Interviewer: The site on this MarR family transcriptional regulator from Geosporobacter mixes exposed aromatic rings and a methionine with charged side chains. A binder has to cover the greasy parts while giving their polar neighbours partners. We start from a 75-residue minibinder.

The target sequence is: MDEMKLLHQLIDIFKFKENYQHQTSQLQPQDMYTLERIYFHESMRVMDVAKKYHVAPSTLTGIIDRLCKKGFIERIRIEEDRRAVEIKITDKGRGIVQQHMDEDQAFVKNFFDALQEDKRKQFKILLTELVQNINRDKLFELDEEDNS

The starting binder is: MTTIQQARQQLEVALETGSEDDEDKAFDLFIEAVEEILAGGSSDEIVQSAKDGAVLLRKYYPGRYEPVRPYFDSL

The two are predicted to dock like this:
């Protein structure tokens, strides 16, 4: 199997993962990522999320509105500062994040279990080397002199 | 600040630095937090925070989490 076909099949597997997790959560990747960050910190002020993760305020407002509408987070007004809005994960939000993380773990396990143990160890070594040596700045660089 | 809050903050530090020392500190604090809960008197909120912390440890450090899983499963 040539490298082009091999890489396309691998990409298709990762696209399948993304589509599966979108269907189970009904969340776009950016919305899930934001929810996981709120889960990590248990609660966050809206301004802190925007600053910490470099998200435009208008984009973040849309994400928060969608997560609230689905019942995954809730807005809490802080009595000491009525301009401060804190977002807190709900039990439903915890459930969807935990489901997503369980799906990640199952995917990784079953992905590598496609290889027998001795081949899995060899593949992990080679994959680690590949990932560490890829130069992202050169991935799309065309060979100017490759005809020779 | 509770031990579980300290543990979760240290986990964020470990993820940012990638340092084995910071990972060690994070796991030590998590074990301390779980031991405090098992000793009794912890609120439901603290227990939930520790259960959520276990989920985070399993996601980010699955190999290091497995040896200490029995601590968290006892919650």
């Amino acid at each position: 199997m040539d490298e082009m076909k091999l890489l396309h099949q691998l990409i298709d597997i990762f696209k399948f993962k993304e589509n599966y997790q979108h269907q189970t959560s009904q969340l776009q990747p950016q919305d899930m990522y934001t929810l996981e960050r709120i889960y990590f910190h248990e609660s966050m002020r809206v301004m802190d999320v925007a600053k910490k993760y470099h998200v435009a305020p208008s984009t973040l407002t849309g994400i928060i509105d969608r997560l609230c509408k689905k019942g995954f987070i809730e807005r809490i007004r802080i009595e000491e500062d009525r301009r401060a809005v804190e977002i807190k994960i709900t039990d439903k939000g915890r459930g969807i994040v935990q489901q997503h993380m369980d799906e990640d773990q199952a995917f990784v396990k079953n992905f590598f279990d496609a290889l027998q143990e001795d081949k899995r160890k060899q593949f992990k070594i080679l994959l680690t080397e590949l990932v560490q040596n890829i130069n992202r700045d050169k991935l799309f660089e065309l060979d100017e002199e490759d005809n020779s | 600040m509770t031990t579980i809050q300290q543990a979760r903050q240290q986990l964020e530090v470990a993820l940012e630095t990638g340092s084995e020392d910071d990972e060690d500190k994070a796991f030590d604090l998590f074990i301390e937090a779980v031991e405090e809960i098992l000793a009794g008197g912890s609120s439901d909120e603290i227990v939930q925070s520790a259960k959520d912390g276990a989920v985070l440890l399993r996601k980010y450090y699955p190999g290091r989490y497995e040896p200490v899983r029995p601590y968290f499963d006892s919650l």

How do the two meet?

Designer: The binder's first and third helices lie around the target's Y39 and F40. All structures and binding effects discussed here are computed, not measured.

Interviewer: The first variant changes the binder's third helix, with Q to E at position 48 and D to N at position 52. What happens?

Designer: Binder Q48 rests against target R94. Binder D52 forms a salt bridge with that arginine and hydrogen bonds to target Y39 and Q98, though it sits near the like charge of target E42. The variant is predicted to bind more weakly than the start. It has no reliable bound arrangement, and neither mutation can be blamed alone.

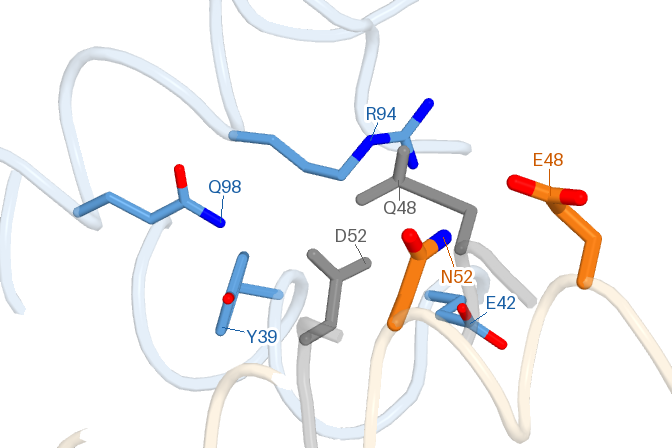
Q to E at position 48 and D to N at position 52, with old side chains gray, new ones orange, and target Y39, E42, R94 and Q98 blue. These views use one predicted model apiece and draw its polar contacts as dashes; some don't hold up in repeat predictions, and the text doesn't count them.

Interviewer: What about S to T at position 49?

Designer: That serine, also in the third helix, hydrogen bonds to target E42. Threonine is expected to hurt badly, and no convincing complex emerges. It keeps the hydroxyl, so its extra methyl may crowd the site or suit the helix less well.

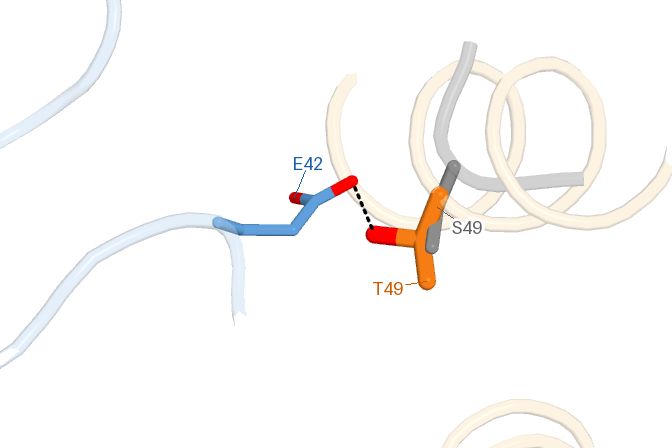
S to T at position 49, beside target E42.

Interviewer: And R to A at position 8 with R to K at position 58?

Designer: Binder R8, in the first helix, pairs with target E42 and hydrogen bonds to the backbone of target Y39 and F40. Binder R58 reaches target D102 and Q105. This variant comes out far behind in the prediction, with its placement uncertain. Alanine cannot replace arginine's polar contacts, a plausible cause, although the lysine may contribute.

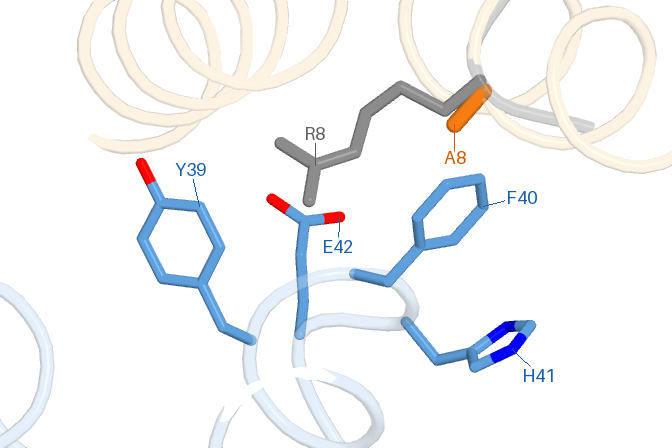
R to A at position 8, laid onto the earlier design's pose beside target Y39, F40, H41 and E42.

Interviewer: How does V to Y at position 55 fare with R to T at position 58?

Designer: Binder V55 sits against target Y39, Q98 and M101, while R58 has its salt bridge to target D102. The pair is predicted to be neutral and is not kept. The tyrosine hydrogen bonds to target D102 and the Q98 backbone, but the threonine only grazes target Q105, and binder D52 loses its hydrogen bonds to target Y39. Gains and losses may cancel.

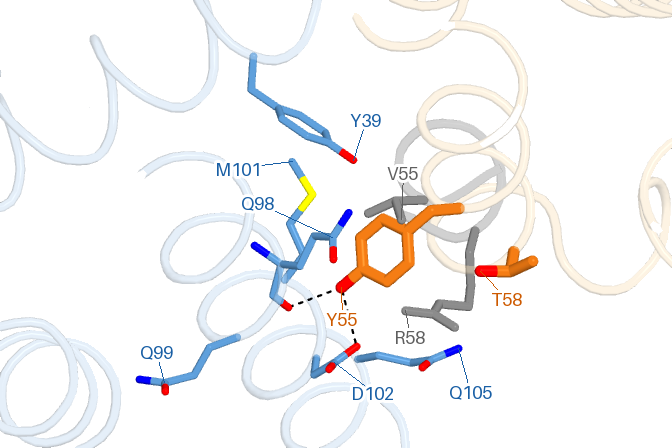
V to Y at position 55 and R to T at position 58, near target Y39, Q98, M101, D102 and Q105.

Interviewer: Suppose the only mutation is Q to N at position 48.

Designer: The glutamine leans on target R94. Its replacement underperforms in silico, leaving no trustworthy pose. Asparagine carries the same amide on a shorter chain, so reach may matter. The start remains the best design so far.

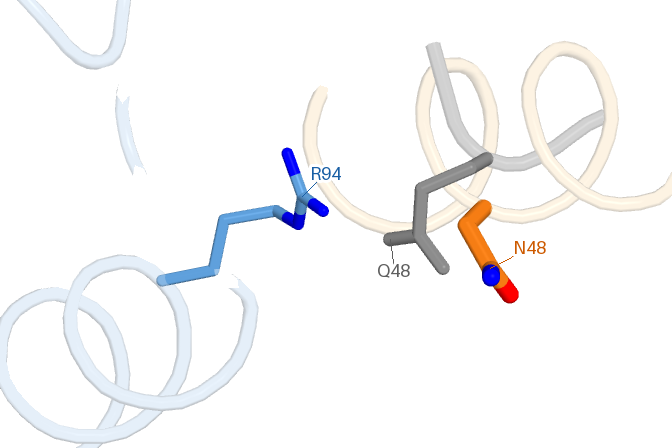
Q to N at position 48, beside target R94.

Interviewer: What of E to I at position 12 with V to F at position 55?

Designer: Binder E12 touches target F40 and forms a salt bridge with target K52, and V55 meets target Y39, Q98 and M101. This variant is predicted to bind more tightly and becomes the best design so far. The isoleucine lies against target H41, while the phenylalanine keeps the valine's partners and adds target D102. Extra nonpolar contact may outweigh the salt bridges lost from binder positions 12 and 58, but the credit cannot be divided.

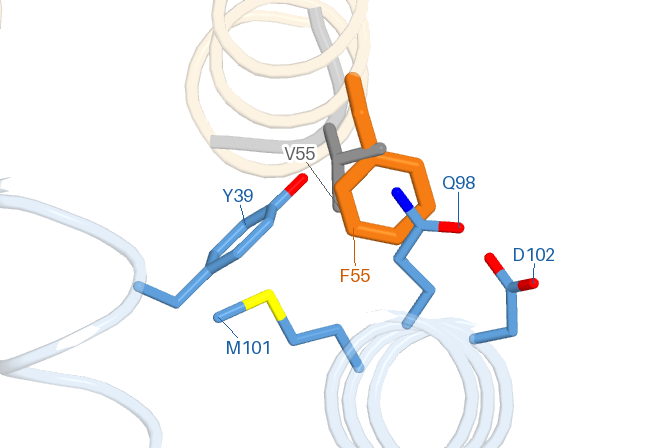
V to F at position 55, among target Y39, Q98, M101 and D102.

Interviewer: On that background, what does D to N at position 52 do alone?

Designer: The aspartate hydrogen bonds to target Y39 and pairs with target R94. The mutation is predicted to be strongly deleterious, with no dependable docking. Asparagine has nearly the same shape but no charge, which suggests that the salt bridge matters.

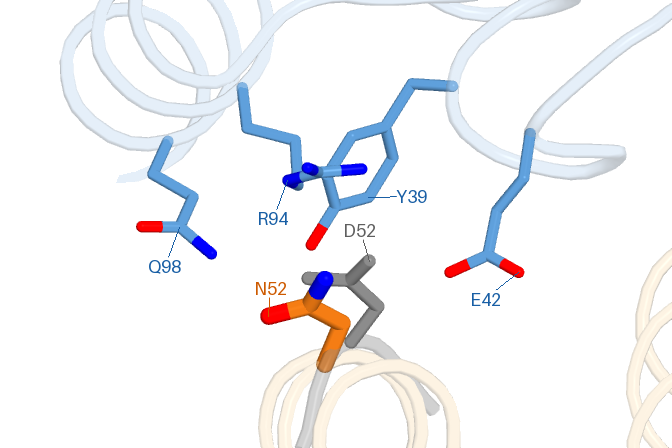
D to N at position 52, near target Y39, E42, R94 and Q98.

Interviewer: And K to Y at position 59?

Designer: This lysine, late in the third helix, only brushes target M101 and Q105. Tyrosine is expected to help, and it is carried forward. It lies against target M101, D104 and Q105 and hydrogen bonds to D104, while binder R58 regains its salt bridge to target D102. A rigid ring with a polar tip probably suits this mixed surface better than a flexible chain.

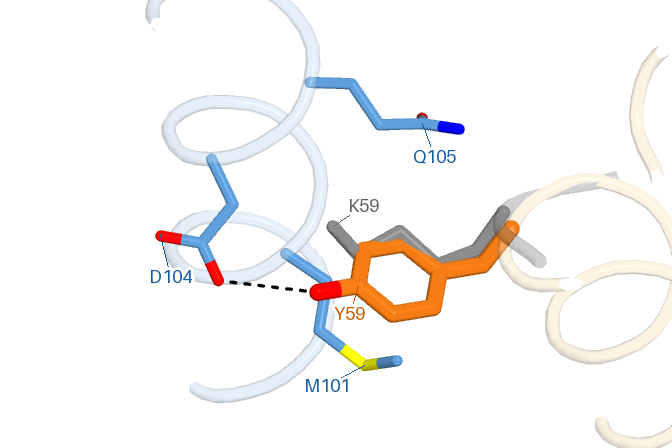
K to Y at position 59, beside target M101, D104 and Q105.

Interviewer: What follows from S to K at position 49 with F to H at position 55?

Designer: The serine bonds to target E42, and the phenylalanine covers target Y39, Q98, M101 and D102. The variant comes out behind the best design so far in the prediction. Yet the lysine forms a salt bridge with target E42, and the histidine hydrogen bonds to target Y39 and D102. Binder D52 loses its hydrogen bond to target Y39, and the new polar contacts may not repay the cost of shedding water.

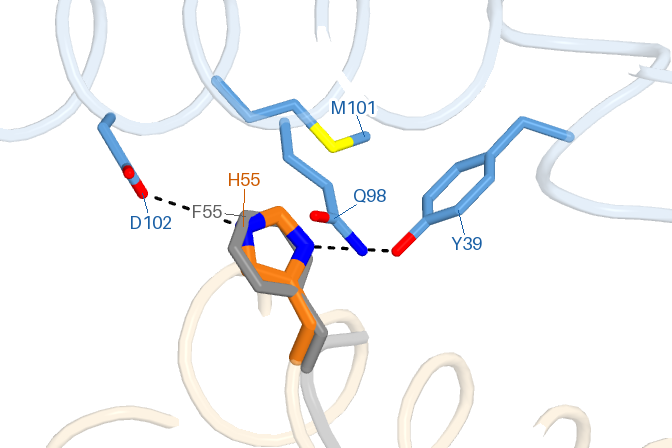
F to H at position 55, among target Y39, Q98, M101 and D102.

Interviewer: How about Y to F at position 65?

Designer: That tyrosine, in the fourth helix, has no lasting contact with the target. The mutation is predicted to be neutral and is not adopted. Phenylalanine makes no steady contact either, so the hydroxyl seems unimportant to the interface.

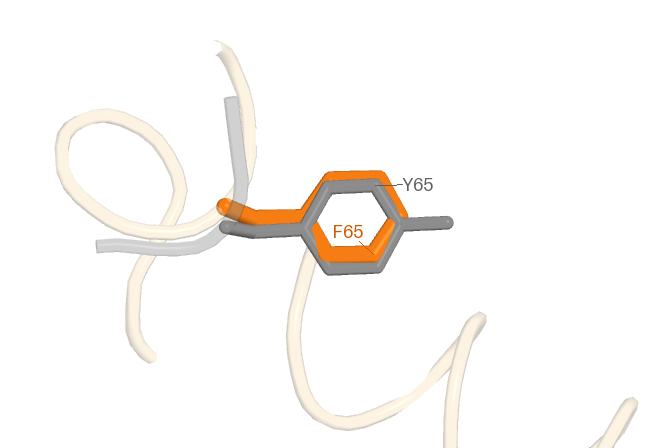
Y to F at position 65, with no target residue near enough to draw.

Interviewer: What about S to H at position 49 with D to A at position 52?

Designer: The serine engages target E42, and the aspartate target Y39 and R94. This pair underperforms severely in silico. Histidine still touches E42 without the hydrogen bond, and alanine meets Y39, bonding through its backbone, but lets go of R94. Binder E16 also loses a salt bridge to target K52. Simple contact apparently cannot replace those polar pairings.

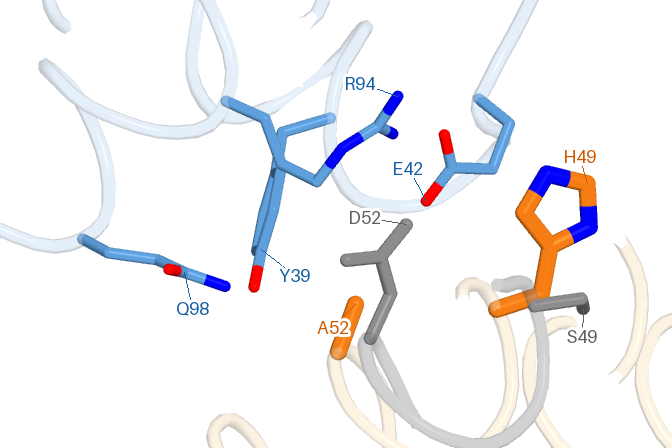
S to H at position 49 and D to A at position 52, near target Y39, E42, R94 and Q98.

Interviewer: And Q to W at position 48 with S to N at position 49?

Designer: The old residues meet target R94 and E42, respectively. The variant is predicted to bind far more weakly, and its position on the target is unresolved. Tryptophan's bulk or asparagine's different hydrogen bonding geometry could be responsible.

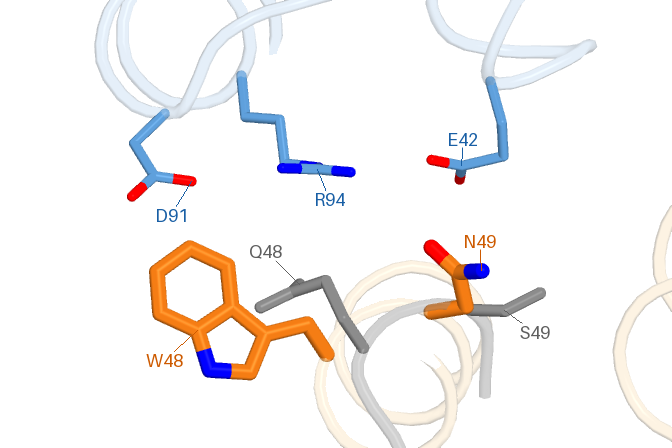
Q to W at position 48 and S to N at position 49, near target E42, D91 and R94.

Interviewer: How does R to W at position 8 fare with Q to D at position 48?

Designer: Binder R8 holds target E42 and the F40 backbone, while binder Q48 touches target R94. Together the mutations are expected to hurt greatly, and no credible pose results. Tryptophan cannot form arginine's salt bridge, and aspartate may be too short, though their effects are not separated.

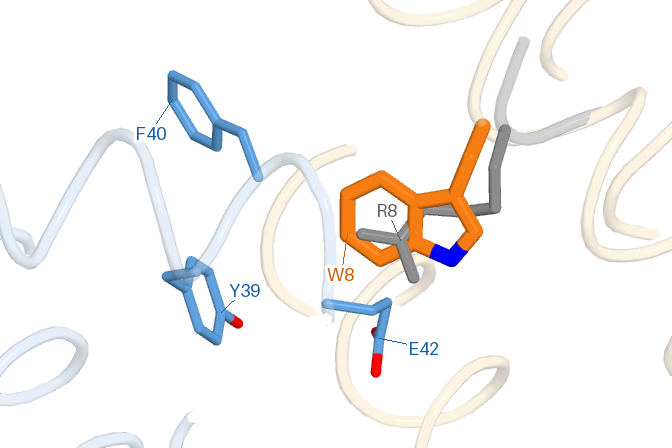
R to W at position 8, beside target Y39, F40 and E42.

Interviewer: What happens with L to R at position 15 and F to V at position 55?

Designer: The leucine, in the first helix, rests on target F40, and the phenylalanine spans target Y39, Q98, M101 and D102. The variant outperforms the best design so far in silico, so both mutations are kept. Arginine still lies against F40, and the restored valine touches just Y39 and Q98. These contacts do not explain the gain, but a ring at binder position 55 appears dispensable.

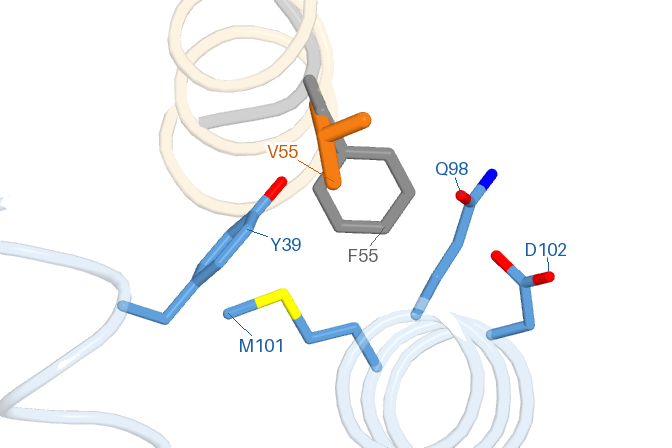
F to V at position 55, among target Y39, Q98, M101 and D102.

Interviewer: And E to W at position 16 with D to W at position 52?

Designer: Both acids form salt bridges, binder E16 with target K52 and binder D52 with target R94. The prediction puts this variant far behind, without a settled binding mode. Losing both charges while adding bulky rings probably disrupts the fit.

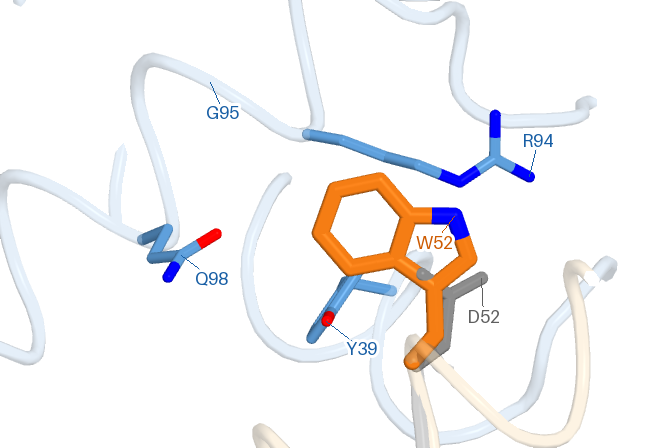
D to W at position 52, laid onto the earlier design's pose near target Y39, R94, G95 and Q98.

Interviewer: What does V to G at position 55 do?

Designer: The valine sits against target Y39 and Q98. Glycine is predicted to be deleterious. It makes no stable target contact, so it probably leaves a gap, and it may also loosen the helix.

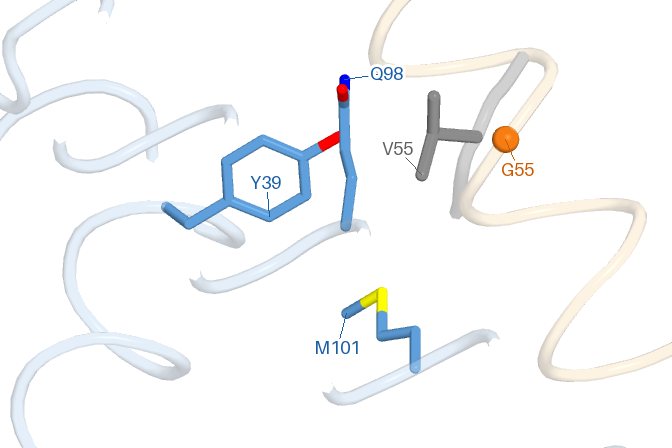
V to G at position 55, near target Y39, Q98 and M101.

Interviewer: How about A to G at position 54 with R to S at position 58?

Designer: The alanine has no persistent target contact, and the arginine now bonds to target Q105 only through its own backbone. The pair comes out about level in the prediction and is not kept. Serine preserves that backbone bond, which may explain the tolerance.

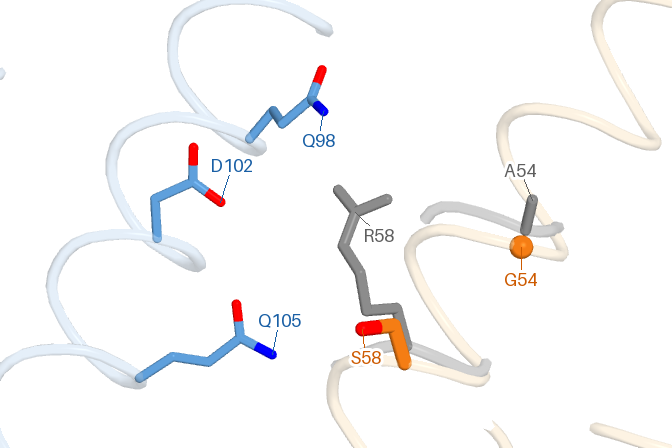
A to G at position 54 and R to S at position 58, near target Q98, D102 and Q105.

Interviewer: Which design is best overall?

Designer: The one with E to I at position 12, L to R at position 15 and K to Y at position 59, with position 55 back at valine. It is predicted to bind far more tightly than the start, with a confidently modelled interface.

Its sequence is: MTTIQQARQQLIVARETGSEDDEDKAFDLFIEAVEEILAGGSSDEIVQSAKDGAVLLRYYYPGRYEPVRPYFDSL

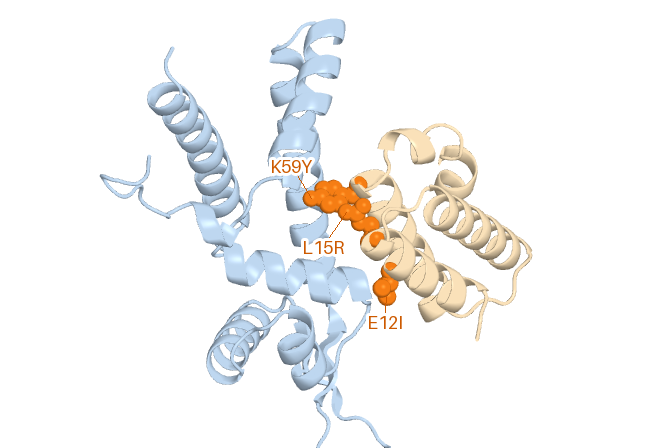
The final complex, with the target pale blue, the binder pale orange and side chains that differ from the start as orange spheres.

Interviewer: So what does this target want from a binder?

Designer: The predictions favor precise polar partners: aspartate at binder position 52 for target R94 and Y39, serine at 49 for target E42, and glutamine at 48 against R94. Arginine at 8, bridging target E42 and the nearby backbone, also looks important, though it is only changed alongside other mutations.

Beside these, binder L11, I12, R15, L56 and Y60 cover target F40, and binder E16 pairs with target K52. The predictions favor a nonpolar side chain at binder position 55, where valine suffices, and tyrosine at 59 against target M101, D104 and Q105. Binder positions 54, 58 and 65 appear more tolerant. They argue against removing the charge at binder position 52, enlarging 49, shortening 48 or stripping 55 to glycine.